The target is a DUF721 domain-containing protein from Candidatus Marinimicrobia, and the sequence used here may be just one domain of it. The binder is a nanobody that sits on a mostly helical surface, where nonpolar side chains lie among charged ones. All structures and binding outcomes described here are computer predictions, with none measured in an experiment.

Target sequence: MMKSIKGPLTALLTRLTGPRALIEHEAFHKWREVVGEKIAAVTEPEKIVSGVLYVRVRDHVWRNELMMMSGELVERYRSLMGETVVKKIKFI

Starting nanobody: QVQLQESGGGLVQAGGSLRLSCAASRSLSLSFAMNWYRQPPGMQRELVATIIGLRITEYADSVKGRFTISRDRARNTVYLQMNSLKPEDTGVYYCNANHILGPPSSNPDYWGQGTQVTVSS

A model of the two together, with the target as the first chain:
């Protein structure tokens, strides 16, 4: 049984999802904060699996431009979260 | 920290063409939107054209079909090709760069000094 300072709900979530999955869940929901309103308006994060964030993009031109920015986006995630959680972004 | 320098302005007859250039003092990532603004005499500065990345472009309605913005990443330079110029296009043209990632309030803008474009009838 995992020790929990925060009580039964935190313990249940950690048991079901693992501590890594909780951090990935946080990263998934920070997409708009990372990319800003302009890019968020044409994108939708779909899932995160083992550090790979999958993002649906409405427009082919935007997808190509975002692919060229992907290294900077990963770096911005690392800066915002204080550690490497998002290792790669795939635009679909 | 980044300096933007416009060039290519001048006096031109209506119907003529000019190409403005905006050179950046250092490489700016593709996440910087590059913009051209203009300030007509006695009026407020207005957005003319925007390029995000290399291919995402937006134009003011008054210049659509006549003006083309482009970006040469290797030369750290943004261009504004202005065709079919009208007296109404007269003004000071400013280059601007803004970072599009994250909250807008945390990202400083960079502005050039401006270049005069005068279109005579």
């Amino acid at each position: 049984m995992m020790k929990s300072i925060k009580g039964p709900l935190t313990a249940l979530l950690t048991r079901l999802t693992g501590p890594r999955a909780l951090i990935e869940h946080e990263a998934f929901h920070k997409w708009r904060e990372v990319v800003g309103e302009k890019i968020a308006a044409v994108t939708e994060p779909e899932k995160i699996v083992s550090g790979v964030l999958y993002v649906r993009v409405r427009d082919h031109v935007w997808r190509n431009e975002l692919m060229m920015m992907s290294g900077e986006l990963v770096e911005r995630y690392r800066s915002l979260m204080g550690e490497t959680v998002v290792k790669k972004i795939k635009f679909i | 920290q980044v300096q933007l320098q416009e060039s290519g302005g001048g006096l031109v007859q209506a119907g003529g063409s000019l190409r403005l250039s905006c050179a950046a003092s250092r490489s700016l990532s593709l996440s910087f939107a590059m913009n051209w603004y203009r300030q007509p005499p006695g009026m407020q500065r207005e957005l003319v054209a925007t390029i995000i990345g290399l291919r995402i472009t937006e134009y003011a309605d008054s210049v659509k079909g006549r003006f083309t913005i482009s970006r040469d990443r290797a030369r750290n330079t943004v261009y504004l090709q202005m065709n079919s110029l009208k007296p109404e296009d007269t003004g000071v043209y400013y280059c601007n760069a803004n970072h599009i990632l994250g909250p807008p309030s945390s990202n400083p803008d960079y502005w050039g000094q401006g270049t005069q474009v005068t279109v005579s009838s």

Residues are numbered sequentially along each chain, with no antibody numbering scheme. At the start, the nanobody's CDR1 loop meets target M68 and E72, CDR2 lies against K38, W62, E65 and M68, and CDR3 reaches V34, V35, I39, E72, L73 and R76. Every edit is made in the nanobody, on the current lead, meaning the best design so far.

## Trial 1: L54N/R55G

In CDR2, L54 and R55 both hydrogen-bond to target E65 through their backbones, and L54 also rests against M68. With L54N/R55G, the nanobody is predicted to bind more weakly than the starting design, which remains the current lead.

N54 keeps its backbone bond but loses M68, while G55 only grazes E65. Losing a nonpolar contact could be the cost, as could giving up a positive charge near a glutamate or loosening the loop with glycine. The paired edits leave these possibilities unresolved.

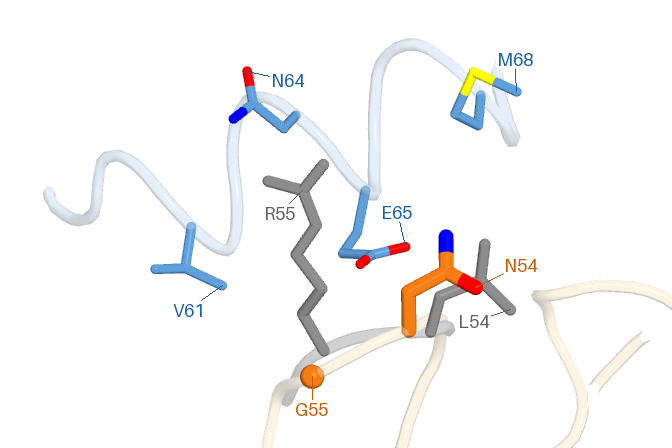
L54N/R55G beside target V61, N64, E65 and M68, with old side chains in gray, new ones in orange and target residues in blue. Dashes in these pictures mark polar contacts in a single prediction; the discussion ignores those that don't recur across predictions.

## Trial 2: S29I/L101F

S29 in CDR1 hydrogen-bonds to target E72, and L101 in CDR3 nestles among V35, E72, L73 and R76. The S29I/L101F variant is expected to be a weaker binder and is set aside.

I29 still touches E72 but has no hydroxyl to offer it. F101 keeps the leucine's partners and adds I39 and M69, and nanobody L30 also reaches M69. The lost hydrogen bond or an awkward fit of the ring may outweigh these gains.

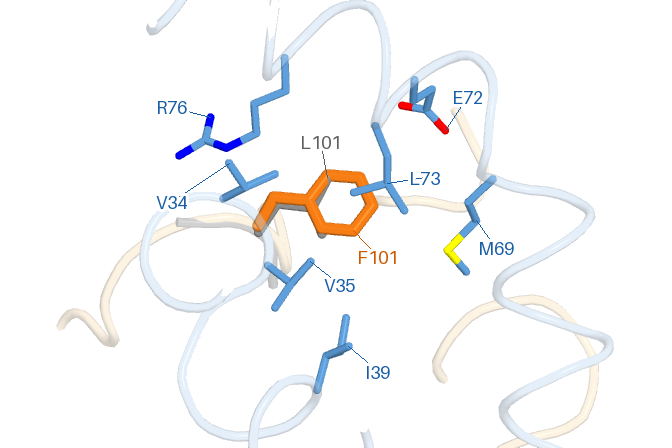
L101F among target V35, I39, M69, E72, L73 and R76.

## Trial 3: I52N

I52 in CDR2 lies against target K38 and W62. I52N is predicted to bind much more weakly, so the current lead stands.

The variant cannot be placed on the target with confidence, leaving no new contacts to interpret. A tryptophan ring and the hydrocarbon stem of a lysine make a natural setting for isoleucine, and a polar amide probably suits it poorly.

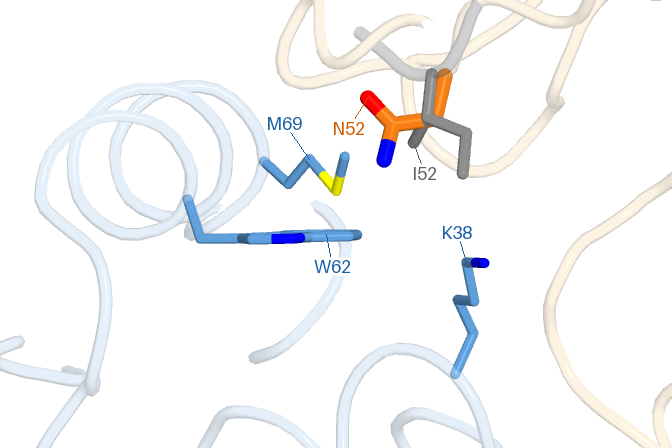
I52N, laid onto the earlier design's pose, near target K38, W62 and M69.

## Trial 4: I52L/L101E

I52L alters the residue beside target K38 and W62, while L101E alters the one among V35, E72, L73 and R76. Together they give what is expected to be a far weaker binder, and neither is kept.

Again no reliable binding arrangement emerges. Glutamate would bring a negative charge next to nonpolar residues and E72, which could be enough to explain the result. Leucine's different branching might also matter at position 52, but it is not tested alone.

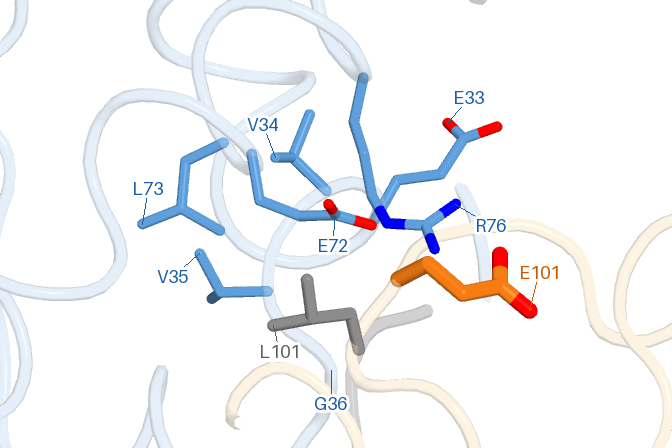
L101E with target V34, V35, E72, L73 and R76.

## Trial 5: G53R

G53 in CDR2 makes only glancing contact with target E65. Replacing it with arginine yields a nanobody predicted to bind more weakly, and the edit is dropped.

R53 forms a salt bridge with E65, hydrogen-bonds to its backbone and leans on M69, which nanobody L101 now touches too. However, the S29 bond to E72, the L30 contact with M68 and the L54 bond to E65 all disappear. So long a side chain seems to make room for itself by displacing its neighbors.

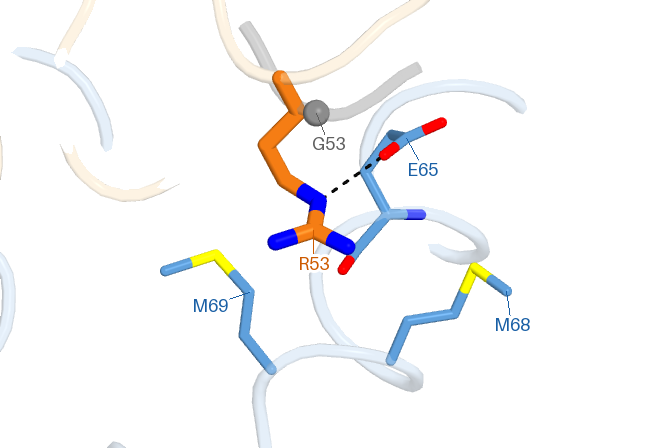
G53R next to target E65, M68 and M69.

## Trial 6: I56K

I56 in CDR2 sits against target W62 and E65. I56K is expected to be a weaker binder than the current lead, which stays unchanged.

One might expect lysine to pair with E65, but K56 loses that contact and lies along V61 and W62. Isoleucine's nonpolar bulk probably fills this spot better than a flexible, charged chain.

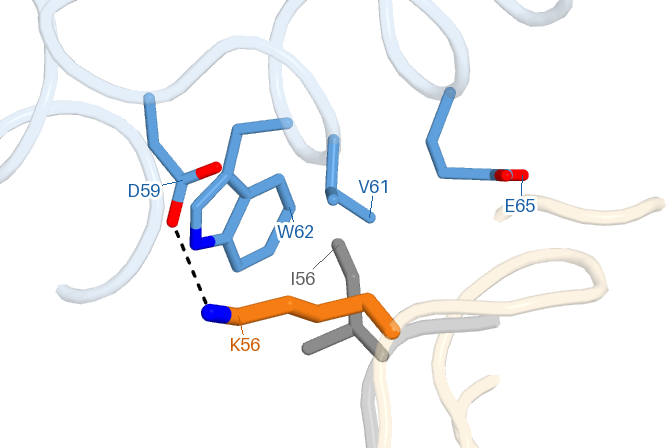
I56K near target V61, W62 and E65.

## Trial 7: G102S

G102 in CDR3 forms a backbone-to-backbone hydrogen bond with target V34. With G102S, the design is predicted to bind more weakly, so the glycine stays.

The backbone of S102 bonds to R76, and the link to V34 is gone. Glycine allows close approaches and backbone angles that other residues find difficult, so even a small side chain may disturb the loop here.

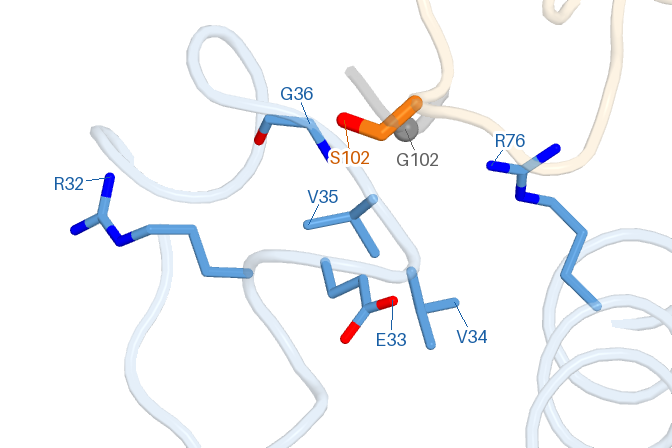
G102S with target E33, V34, V35, G36 and R76.

## Trial 8: P103Y

P103 in CDR3 only brushes target E33 and R76. P103Y is expected to be a stronger binder and becomes the current lead.

Y103 makes backbone-to-backbone hydrogen bonds with E33 and V34, bonds to R76 through its backbone, and settles against S79 and L80. Nanobody H99 also gains a bond to R76. The edit probably helps in two ways: it supplies the backbone NH that proline lacks, and its ring covers additional target surface.

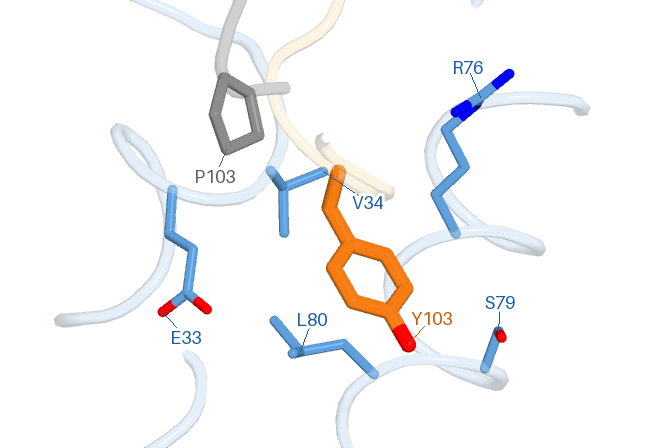
P103Y, with the old binder laid onto the new pose, beside target E33, V34, R76, S79 and L80.

## Trial 9: H99N

H99 in CDR3 now hydrogen-bonds to target E72 and R76. The H99N variant is predicted to bind more tightly and takes over as the current lead, carrying P103Y with it.

N99 makes neither bond and has little contact with either residue, so the contacts do not explain the gain. Perhaps the smaller side chain lets the loop settle more comfortably.

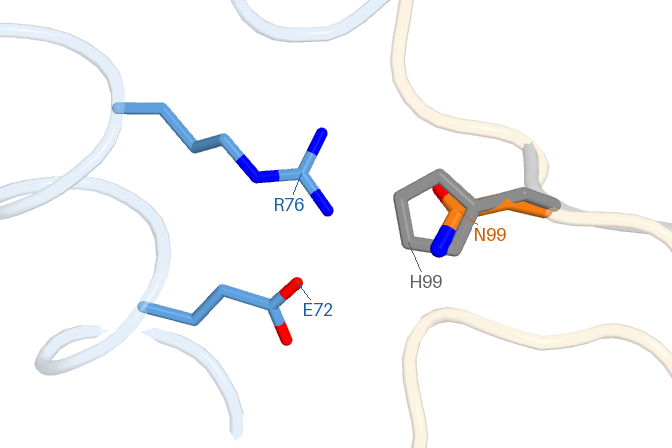
H99N near target E72 and R76.

## Trial 10: L101R

L101 still lies among target V35, E72, L73 and R76. L101R is expected to be a much weaker binder and goes no further.

No dependable model of the complex results. Although arginine could in principle pair with E72, it would also bring a positive charge close to R76 and the nonpolar V35 and L73. Together with trial 4, this suggests that charge of either sign is unwelcome here.

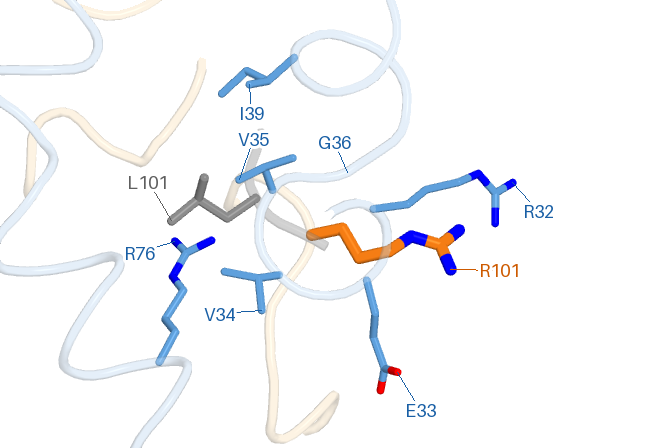
L101R with target V34, V35, I39 and R76.

## Trial 11: I56V/G102P

I56 contacts target W62 and E65, and G102 holds its backbone bond to V34. Combining I56V with G102P produces a design predicted to bind far more weakly, and the current lead is retained.

V56 keeps both partners and adds V61. P102 presses against V34, V35 and G36, but the hydrogen bond is lost. Y103 loses its backbone bonds to E33 and V34 while gaining a bond to the S79 backbone, and nanobody P104 comes away from R76. Proline, rigid and lacking an NH, is the likelier cause, though this pair cannot establish that.

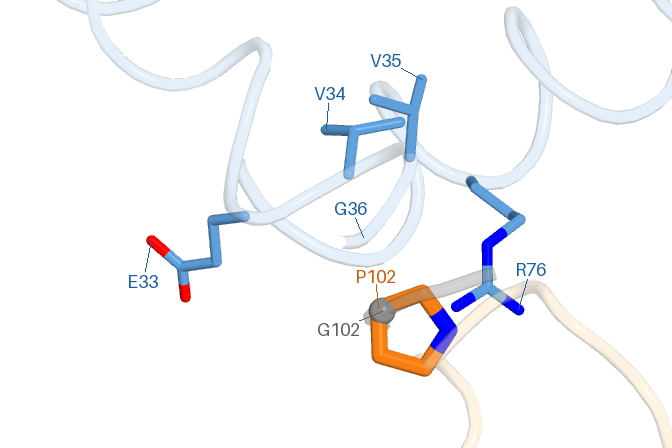
G102P beside target E33, V34, V35, G36 and R76.

## Trial 12: P104T

P104 in CDR3 rests on target R76. Changing it to threonine gives what is expected to be a much weaker binder, so the proline is kept.

T104 scarcely reaches R76, and neighboring Y103 loses both its backbone bond to V34 and its contact with S79. The proline's rigidity probably helps hold the tyrosine in position.

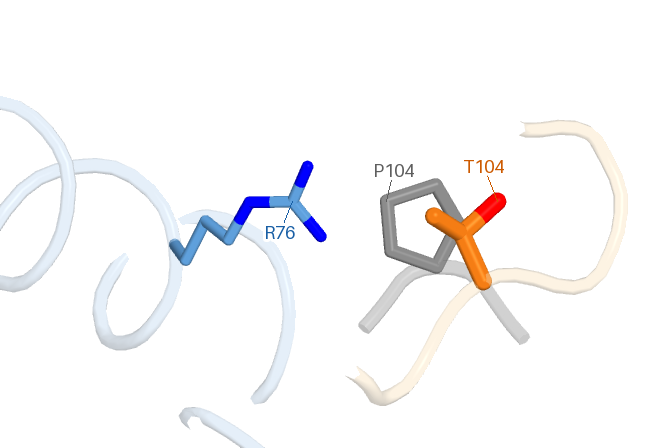
P104T next to target R76.

## Trial 13: S31G/G102A

S31 in CDR1 hydrogen-bonds to target E72, while G102 pairs with the V34 backbone. S31G/G102A is predicted to bind much more weakly and is not carried forward.

G31 has no hydroxyl and is left with only faint contact to E72. A102 preserves the V34 bond, although P104 slips off R76. The missing CDR1 bond, strain from a methyl group in CDR3, or both could be responsible.

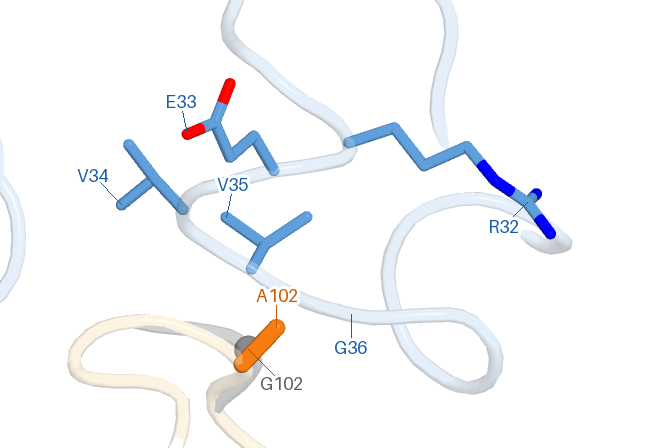
G102A with target E33, V34, V35 and G36.

## Trial 14: I100Y/L101F

In CDR3, I100 touches target I39, and L101 contacts V35, E72, L73 and R76. The I100Y/L101F design is expected to be a far weaker binder, leaving the current lead in place.

Y100 still touches only I39. F101 picks up I39 and M69 but loses V35, while nanobody L30 gains M69 and P104 loses R76. Adjacent rings may crowd this part of the interface, though their individual effects cannot be separated.

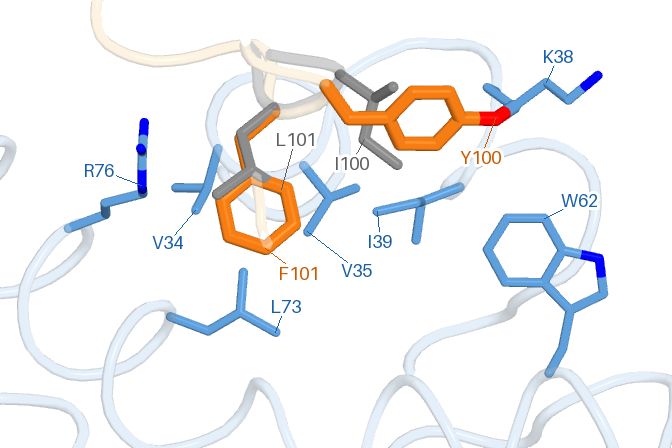
I100Y/L101F among target V35, K38, I39, W62, L73 and R76.

## Trial 15: L101W

L101W puts tryptophan in place of the leucine that meets target V35, E72, L73 and R76. This nanobody is predicted to bind much more weakly, and the leucine remains.

W101 keeps all those partners, adds I39 and M69, and hydrogen-bonds to E72. Nanobody N99 also bonds to E72 and R76, and I100 reaches M69. Yet R55 loses its backbone bond to E65, and P104 leaves R76. The large ring probably shifts the surrounding loops, a reminder that more contacts need not mean a better fit.

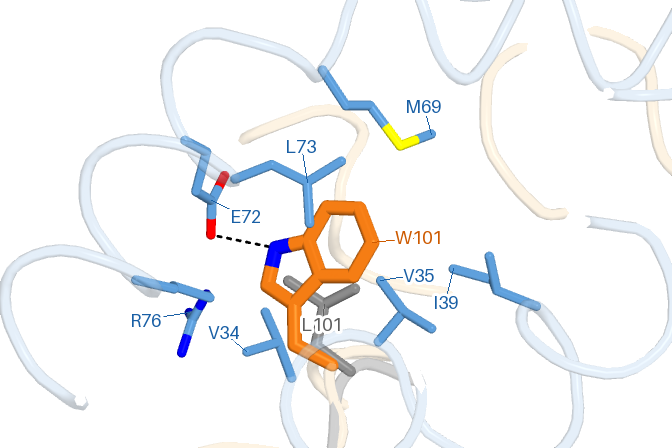
L101W among target V35, I39, M69, E72, L73 and R76.

## Trial 16: S31T/G53S

S31 hydrogen-bonds to target E72, and G53 lies just within reach of E65. With S31T/G53S, the nanobody is expected to be a stronger binder and becomes the current lead.

T31 retains the bond to E72 and adds close contact with it and M69. S53 sits against E65 and hydrogen-bonds to it, and nanobody R55 now lies against E65 as well. Unlike arginine at position 53, serine seems small enough to engage the glutamate without displacing its neighbors. Either edit, or both, may account for the gain.

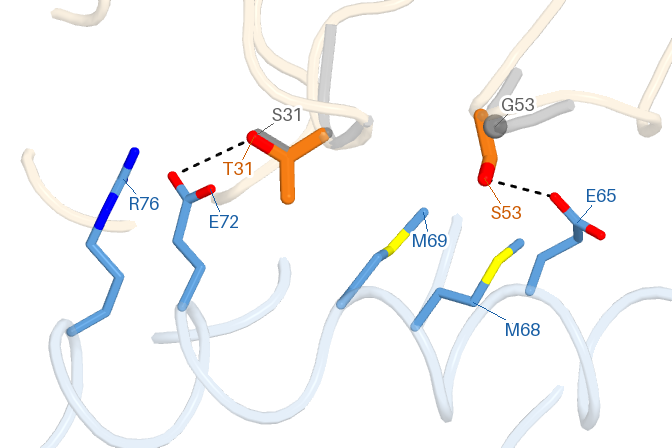
S31T/G53S beside target E65, M68, M69, E72 and R76.

## The best design

The best design overall carries S31T/G53S/H99N/P103Y. It is predicted to bind far more tightly than the starting nanobody, and its interface is modelled with confidence.

Final nanobody: QVQLQESGGGLVQAGGSLRLSCAASRSLSLTFAMNWYRQPPGMQRELVATIISLRITEYADSVKGRFTISRDRARNTVYLQMNSLKPEDTGVYYCNANNILGYPSSNPDYWGQGTQVTVSS

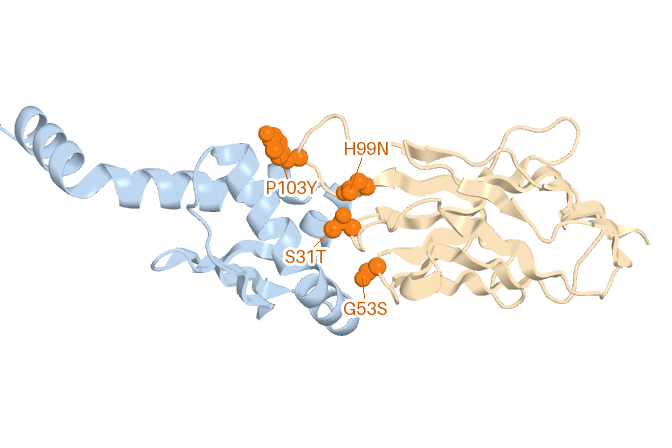
The whole final complex, with the target in pale blue, the nanobody in pale orange and side chains that differ from the start as orange spheres.

## What this target wants

The predictions favor medium-sized nonpolar side chains on the target's hydrophobic patches: nanobody I52 against K38 and W62, I56 against W62, and L101 against V35 and L73. L30 and L54 on target M68, and I100 on I39, follow the same pattern, though none is edited alone. The target's glutamates appear to suit small hydroxyl side chains, with S29 and T31 bonding to E72 and S53 to E65. Salt bridges from nanobody R55 to E65 and from E58 to K38 complete the CDR2 contacts.

In CDR3, the predictions favor asparagine over histidine at position 99, followed further along by G102, Y103 and P104. That stretch pairs its backbone with target E33 and V34 and sets the tyrosine against S79 and L80.

They disfavor charge or aromatic bulk at position 101, a polar amide at 52, a long side chain at 53 and lysine at 56, and no design that replaces G102 or P104 comes out ahead. Above all, they favor additions that fit without disturbing the existing hold on target V34, E65 and E72.